Interviewer: The target is an M48 family metallopeptidase from Aminiphilus, possibly just one domain: MKESPEFSFASATTLPFLGRHLPLTVIPPEPGTPLFRLSDERFELRRDGRDRGASLFADWCAAWLRPHIASRLPGLAEKAGVTYSGFSVRTCRSRWGSCSASGRLSFASGLAMAETDLIEYVLVHELCHRREMNHSSRFWNHVERLLPDWRSRRSRLRELSPLLRFFR

The starting antibody Fv, numbered sequentially along each chain, is: VH: EVKLEESGGGLVQPGRSMKLSCVASGFTSKINIMNWVRQSPEKGLEWIAQIINLGVITETYYSDSVKGRFTISRDDSKSSVYLQMKNLRSEDMGIYYCTWRGPDDTNWGQGTSVTVSS VL: DVVMTQTPLSLPVSLGDQASISCRSSQSIDDYFGETELHWYLQKPGQSPKLLIHRASNRASGVPDRFSGSGSGTDFTLKISRVEAEDLGVYFCSQDLEDTTTFGGGTKLELK

Folding the sequences together gives this model.
Amino acid sequence: MKESPEFSFASATTLPFLGRHLPLTVIPPEPGTPLFRLSDERFELRRDGRDRGASLFADWCAAWLRPHIASRLPGLAEKAGVTYSGFSVRTCRSRWGSCSASGRLSFASGLAMAETDLIEYVLVHELCHRREMNHSSRFWNHVERLLPDWRSRRSRLRELSPLLRFFR
Amino acid sequence: EVKLEESGGGLVQPGRSMKLSCVASGFTSKINIMNWVRQSPEKGLEWIAQIINLGVITETYYSDSVKGRFTISRDDSKSSVYLQMKNLRSEDMGIYYCTWRGPDDTNWGQGTSVTVSS
Amino acid sequence: DVVMTQTPLSLPVSLGDQASISCRSSQSIDDYFGETELHWYLQKPGQSPKLLIHRASNRASGVPDRFSGSGSGTDFTLKISRVEAEDLGVYFCSQDLEDTTTFGGGTKLELK
């Protein structure tokens, strides 16, 4: 049986974002400065937030991801010819996304670590479940119509699956 | 092509330590996942430990049977992965394989034998 | 933990026979992408396991077409349409879903 990874944010020197590994720097506490931020291609973590580093990064990823999905999802749904009843972003260690029978979509906050075309793949994947609640050839035909290179995107995203366990 | 070669096995007394080595080459993935798997007559094939490269961050995982006693590590300058085994028990004996798990394949070394005997 | 159960433990055959080996998982081993992380290996005496079938039905490079894998959900089958001497050995199934890896107990394919 595998255990979850043991991370120490105190020892991390980079964090993944959009398929890149950006530096992480611990900074002094300063009035008016958030505990965790991305500035000038660098993540900054205030020393007084250091014990919460992983949760601060997870919250930051979700906060970045929500407006990104909100801006892109309606256009993709229109192209797919489907509707959905809303979406949420949450931490999930096992799946990049899901679609309920009622059309509620859910996306893992860890998607912020993947390149944007992989994020788009997950959006399309979950929208296509509005046509097929399985992974039959009909489902993949719907995906292919929107993303002809879906096999490559799926393969690349599969290699990133361990990153979902990065959040606790 | 990924190539894997284990070494370091042999005879060891219970309670003692042993370090296994795996020389590996040919990694093509940004996420580089290496495992140790052991094989014994009683338990068959059993996954033992995994090391994952997340860029500059390395993560390790252990089966419950070895947690706290075994340590997986890597040395990129030698293209090597190691399994440090401490406080060995008779149930640890078997053939230890180094494996690499890619997206569409799994490569195994030839294995190195560990015998735990008083 | 996902338990992988193989049957039979031993499968005596004559050369030219069809052989069929069963593997059952205690729960679904489909990944997020809808692919089954079920793999088959052959281990010949004195050798390490070699991949035969990945993701339930895909033959690995160099594996003859007399080997086929099938199944979905929790029930999986490896078939050998005409057994040859080089096919003798121990067959293992495995699941490799996420952060777990477990193996079946093995099936020895041997001459009657």
């Amino acid at each position: 049986m595998k255990e979850s990874p043991e991370f120490s944010f105190a020892s991390a020197t980079t964090l993944p974002f959009l398929g890149r590994h950006l530096p992480l720097t611990v900074i002094p506490p300063e009035p008016g400065t958030p505990l965790f931020r991305l500035s000038d291609e660098r993540f900054e973590l205030r020393r007084d937030g250091r014990d919460r580093g992983a949760s601060l990064f997870a919250d930051w990823c979700a906060a970045w991801l929500r407006p990104h999905i909100a801006s892109r999802l309606p256009g993709l749904a229109e192209k797919a010819g489907v509707t959905y009843s809303g979406f949420s972003v949450r931490t999930c260690r096992s799946r990049w996304g899901s679609c309920s029978a009622s059309g509620r979509l859910s996306f893992a906050s860890g998607l912020a670590m993947a390149e944007t075309d992989l994020i788009e793949y997950v959006l399309v994947h979950e929208l296509c479940h509005r046509r097929e609640m399985n992974h039959s050839s009909r489902f993949w035909n719907h995906v292919e119509r929107l993303l002809p290179d879906w096999r490559s995107r799926r393969s690349r995203l599969r290699e990133l699956s361990p990153l979902l366990r990065f959040f606790r | 092509e990924v190539k894997l070669e284990e070494s370091g096995g042999g005879l060891v007394q219970p309670g003692r330590s042993m370090k296994l080595s795996c020389v590996a080459s040919g990694f093509t993935s940004k996420i580089n996942i290496m495992n140790w798997v052991r094989q014994s007559p009683e338990k068959g094939l059993e996954w033992i430990a995994q090391i994952i490269n997340l860029g500059v961050i390395t993560e390790t995982y252990y089966s419950d049977s070895v947690k706290g006693r075994f340590t997986i590590s890597r040395d990129d300058s030698k293209s090597s992965v190691y399994l440090q085994m401490k406080n060995l028990r008779s149930e640890d004996m078997g053939i230890y394989y180094c494996t690499w798990r890619g997206p569409d394949d799994t490569n195994w070394g030839q294995g190195t034998s560990v015998t735990v005997s008083s | 933990d996902v338990v992988m159960t193989q049957t039979p433990l031993s499968l005596p055959v004559s050369l030219g026979d069809q052989a069929s080996i069963s593997c059952r998982s205690s729960q679904s081993i489909d990944d997020y992408f809808g692919e089954t992380e079920l793999h088959w290996y052959l281990q010949k005496p004195g050798q390490s396991p070699k991949l035969l079938i990945h993701r339930a039905s895909n033959r690995a490079s160099g594996v003859p077409d007399r080997f086929s894998g099938s199944g979905s959900g929790t029930d999986f089958t490896l078939k050998i349409s005409r057994v040859e001497a080089e096919d003798l050995g121990v067959y293992f199934c495995s699941q490799d879903l996420e952060d777990t890896t477990t193996f079946g107990g093995g099936t020895k394919l041997e001459l009657k």

Where do they meet?

Designer: VL's CDR-L1 lies against target residues R95 to G97 and the helices bearing H125, E126, R154 and R158. VH meets P162, L163, F166 and the target's N-terminal stretch. All structures and outcomes here are computational predictions, not measurements.

Interviewer: Before I order VL E35G + VL D99A, does it hurt binding?

Designer: E35 forms salt bridges with target R154 and R158, while D99 grazes R93 and R165. Yes, predicted binding suffers. G35 loses steady contact and A99 rests against R165. Removing two acids from an arginine-rich surface probably costs attraction.

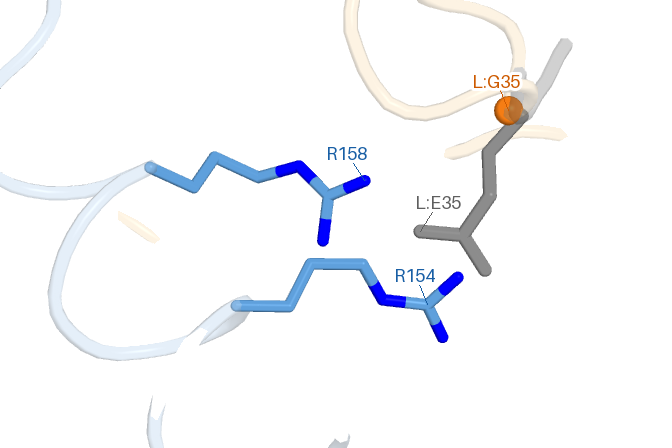
VL E35G beside target R154 and R158, with the old side chain gray, the new orange and the target blue. Dashes in these pictures mark polar contacts in a single prediction; the discussion ignores those that don't recur across predictions.

Interviewer: Characterise VH I33V + VL Y32V.

Designer: I33 only brushes target P162, but Y32 contacts R95, W96, G97 and H125 and hydrogen-bonds to E126. Predicted binding is severely impaired, with no reliable pose. I suspect valine cannot replace the ring's reach and hydrogen bond, though the mutations aren't separated.

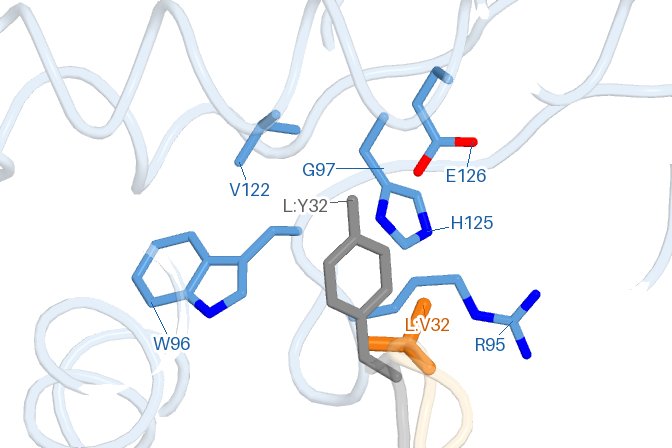
VL Y32V with target W96, H125 and E126.

Interviewer: How would binding shift with VH L54S + VH R101N?

Designer: L54 lies against target L163, and R101 has no steady partner. It would probably not shift. S54 meets F166, N101 stays unengaged, and target R165 gains contacts elsewhere, perhaps compensating. The starting design remains the parent sequence.

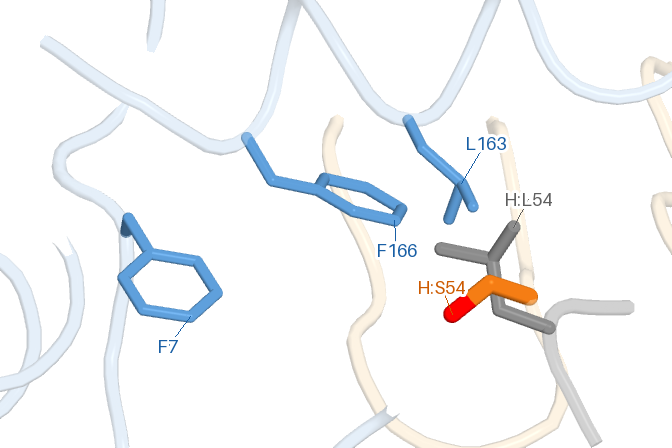
VH L54S with target F7, L163 and F166.

Interviewer: Does VH S29I + VL R55N hurt?

Designer: S29 makes no lasting contact, while R55 presses against target R158 despite their like charges. Yes, binding is predicted to weaken. Neither new residue engages, and VL E35 loses its bridge to R158. R55's packing may be worth more than the repulsion costs.

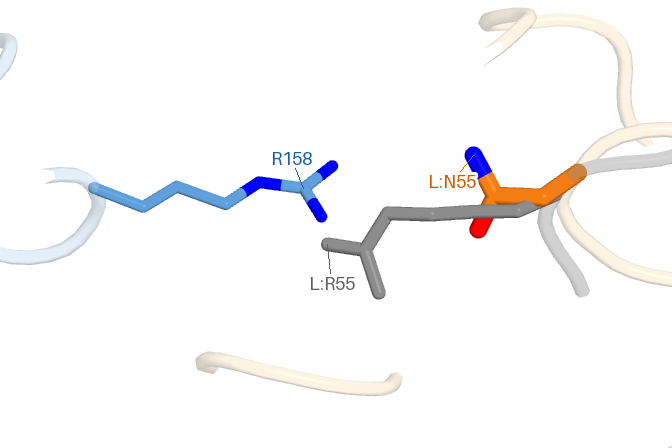
VL R55N beside target R158.

Interviewer: What is the outcome for VL Y32W + VL E35D?

Designer: Y32 sits between target W96 and H125, and E35 pairs with R154 and R158. Predicted binding improves, making this the parent sequence. W32 keeps the E126 hydrogen bond, reaches Y121, V122 and L157, and hydrogen-bonds to G97's backbone and, through its own backbone, to H135. D35 retains both salt bridges. The larger ring probably fills the pocket better, although the two share the credit.

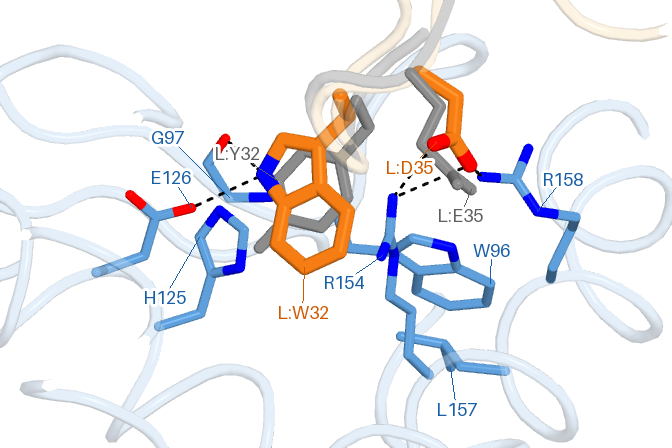
VL Y32W + VL E35D with target W96, H125, E126, R154 and R158.

Interviewer: How would VH P103K + VL F33Q + VL G34Y change things?

Designer: P103 skims target E159, and G34 skims H135 and R154. F33 nestles among W96, R154, L157 and R158. Binding would likely weaken sharply, and no credible pose emerges. Lost aromatic packing, crowding at 34 or another positive charge could each contribute.

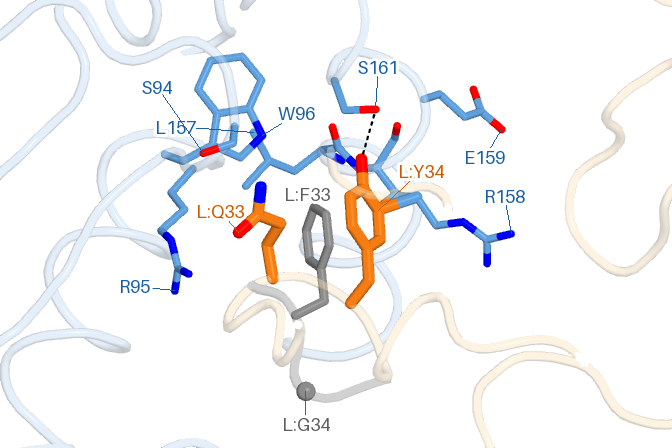
VL F33Q + VL G34Y with target W96, L157 and R158.

Interviewer: Would VH I31P + VL R55D cost me binding?

Designer: I31 rests on target P162, and R55 on R158. Yes, the predicted loss is large. Neither replacement holds a contact, so the opposite charge yields no salt bridge. Proline may also distort CDR-H1.

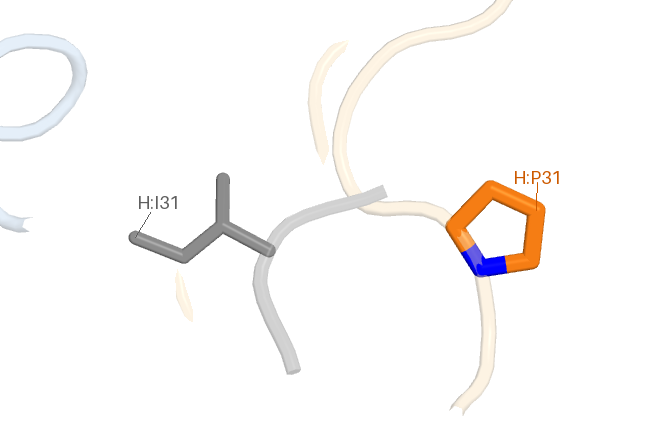
VH I31P, with the old binder overlaid on the new pose and no target residue near enough to draw.

Interviewer: Characterise VH G55I + VL W32L + VL D35E.

Designer: G55 has no steady contact, W32 fills its pocket, and D35 bridges target R154 and R158. Modelled binding is badly impaired, without a dependable pose. Glutamate already formed those bridges at the start, so suspicion falls on losing the indole or the glycine's flexibility.

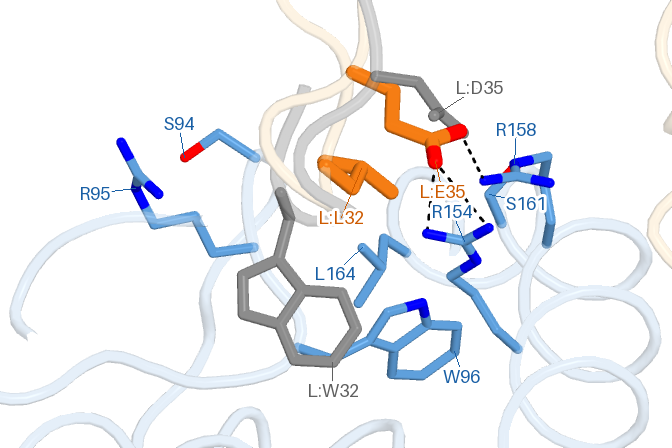
VL W32L + VL D35E with target W96, R154 and R158.

Interviewer: And if the binder takes on VH V56Y + VH T58R + VL W32Q?

Designer: V56 grazes target T13 and T14, T58 is unengaged, and W32 holds the pocket by H125. Binding would likely fall steeply, and the pose is unresolved. Glutamine can hydrogen-bond but lacks a broad nonpolar face, a plausible cause alongside two bulkier VH residues.

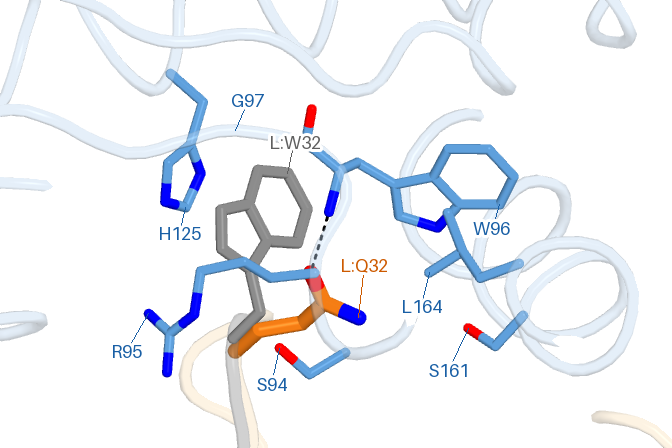
VL W32Q with target W96, G97 and H125.

Interviewer: Before I order VH V56I + VH I57S + VL D99I, does it hurt?

Designer: V56 is at the edge of target T13 and T14, I57 contacts F166, and D99 now bridges R93 and R165. No, it is predicted to help, and becomes the parent sequence. I56 reaches P16 and F166, S57 meets F7 and F166, and I99 only brushes R165. Better packing around F166 may outweigh the lost bridges.

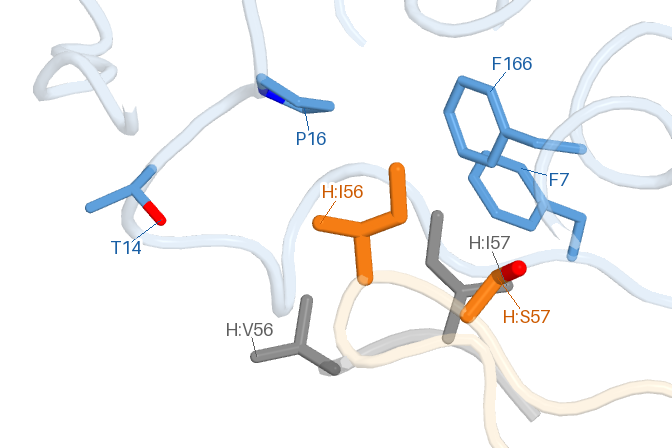
VH V56I + VH I57S with target F7, P16 and F166, the old binder overlaid on the new pose.

Interviewer: How does VH E59D + VL G34A fare?

Designer: E59 bridges target R93 and leans on R165, while G34 lightly touches H135 and R154. Predicted binding is impaired. D59 merely grazes S4, apparently too short for the bridge. A34 contacts H135, and VL W32's backbone hydrogen bond to it disappears, possibly because the methyl intrudes.

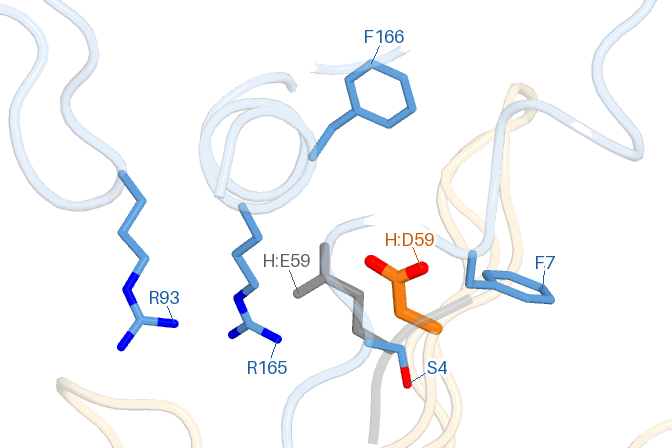
VH E59D with target S4, R93 and R165.

Interviewer: Which way would VL F33A + VL I99F move binding?

Designer: F33 spans target W96, R154, L157 and R158, and I99 skims R165. It would likely weaken greatly. A33 keeps only R154, and VL D31 and E37 lose their bridges to R158. F99 gains packing against S161, P162 and R165, but seemingly cannot make up for the missing ring at 33.

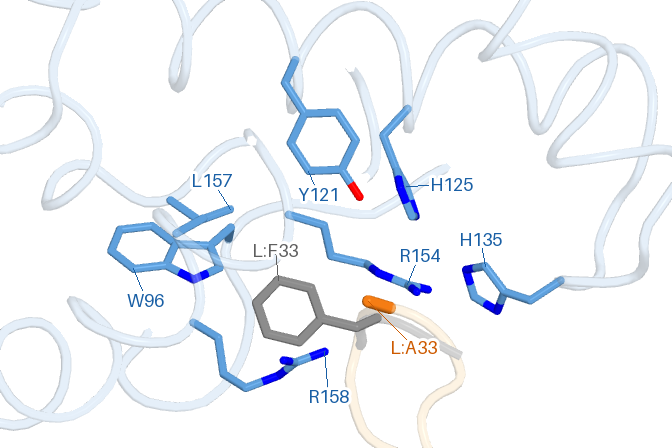
VL F33A with target W96, R154, L157 and R158.

Interviewer: Is VH I52V + VH T58I harmful?

Designer: I52 contacts target P162 and R165, and T58 grazes S4. No, predicted binding improves, so this is now the parent sequence. V52 just brushes R165, I58 just brushes P5, and VH P103 gains contact with R158. These contacts don't really explain the gain.

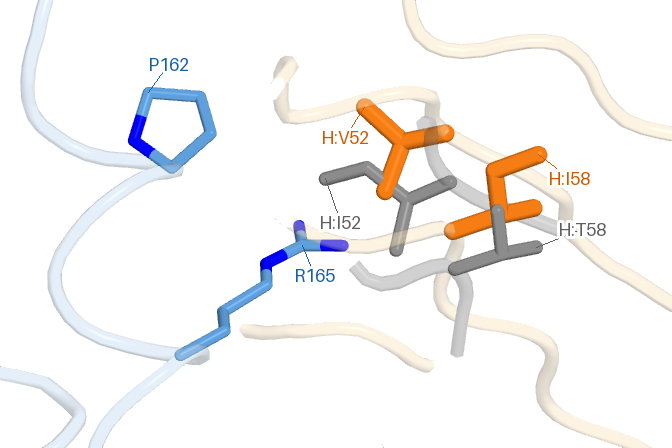
VH I52V + VH T58I with target P162 and R165.

Interviewer: Characterise VH I31H + VL I99Y.

Designer: I31 lies against target P162 and L163, while I99 skims M1 and R165. Modelled binding is impaired. H31 keeps the same partners and Y99 only grazes K2 and R165, but VH I56 loses L15, and VH P103 loses R158 and E159. The rings may nudge VH out of place.

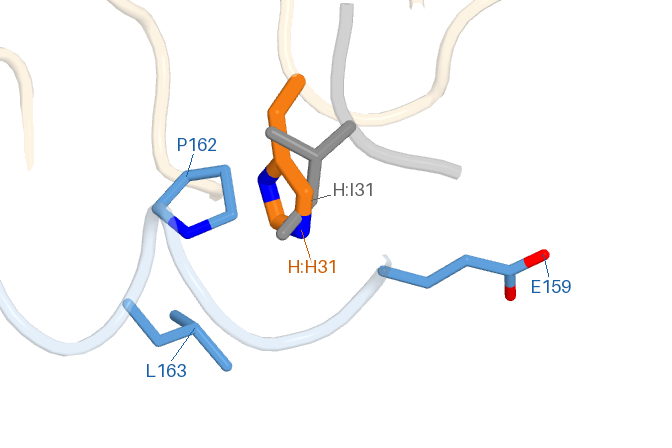
VH I31H with target E159, P162 and L163.

Interviewer: Which design comes out best overall?

Designer: The one carrying VH I52V + V56I + I57S + T58I and VL Y32W + E35D + D99I. Its modelled interface is confident, and its predicted binding far better than the start's: VH: EVKLEESGGGLVQPGRSMKLSCVASGFTSKINIMNWVRQSPEKGLEWIAQIVNLGISIETYYSDSVKGRFTISRDDSKSSVYLQMKNLRSEDMGIYYCTWRGPDDTNWGQGTSVTVSS VL: DVVMTQTPLSLPVSLGDQASISCRSSQSIDDWFGDTELHWYLQKPGQSPKLLIHRASNRASGVPDRFSGSGSGTDFTLKISRVEAEDLGVYFCSQDLEITTTFGGGTKLELK

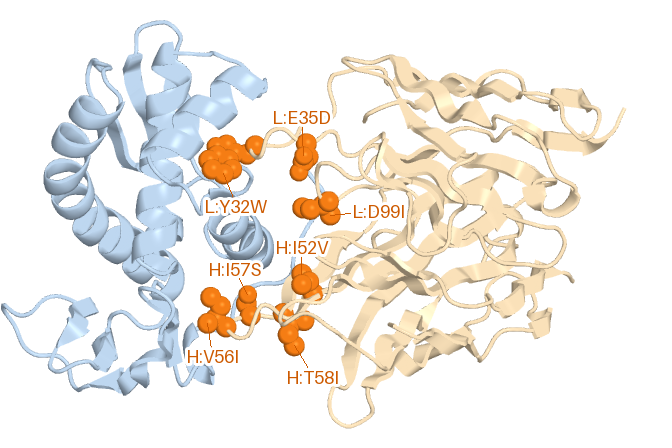
The final complex, with the target pale blue, the binder pale orange and side chains changed from the start as orange spheres.

Interviewer: What does this target want from a binder?

Designer: The predictions favor two aromatics in CDR-L1: tryptophan at VL 32, in the pocket by target W96, H125 and E126, and phenylalanine at VL 33, against L157 and the arginines beside it. They favor acids at VL 31, 35 and 37 facing target R154 and R158, and glutamate at VH 59, which finally pairs with R168. Around target P16, P162, L163 and F166, they favor isoleucines at VH 31 and 56, with a small serine at VH 57.

They disfavor designs that remove either aromatic ring, enlarge VL G34, strip the charge from VL 35 or replace VL R55 merely for facing another arginine. Since every design combines mutations, each single-position preference remains an inference.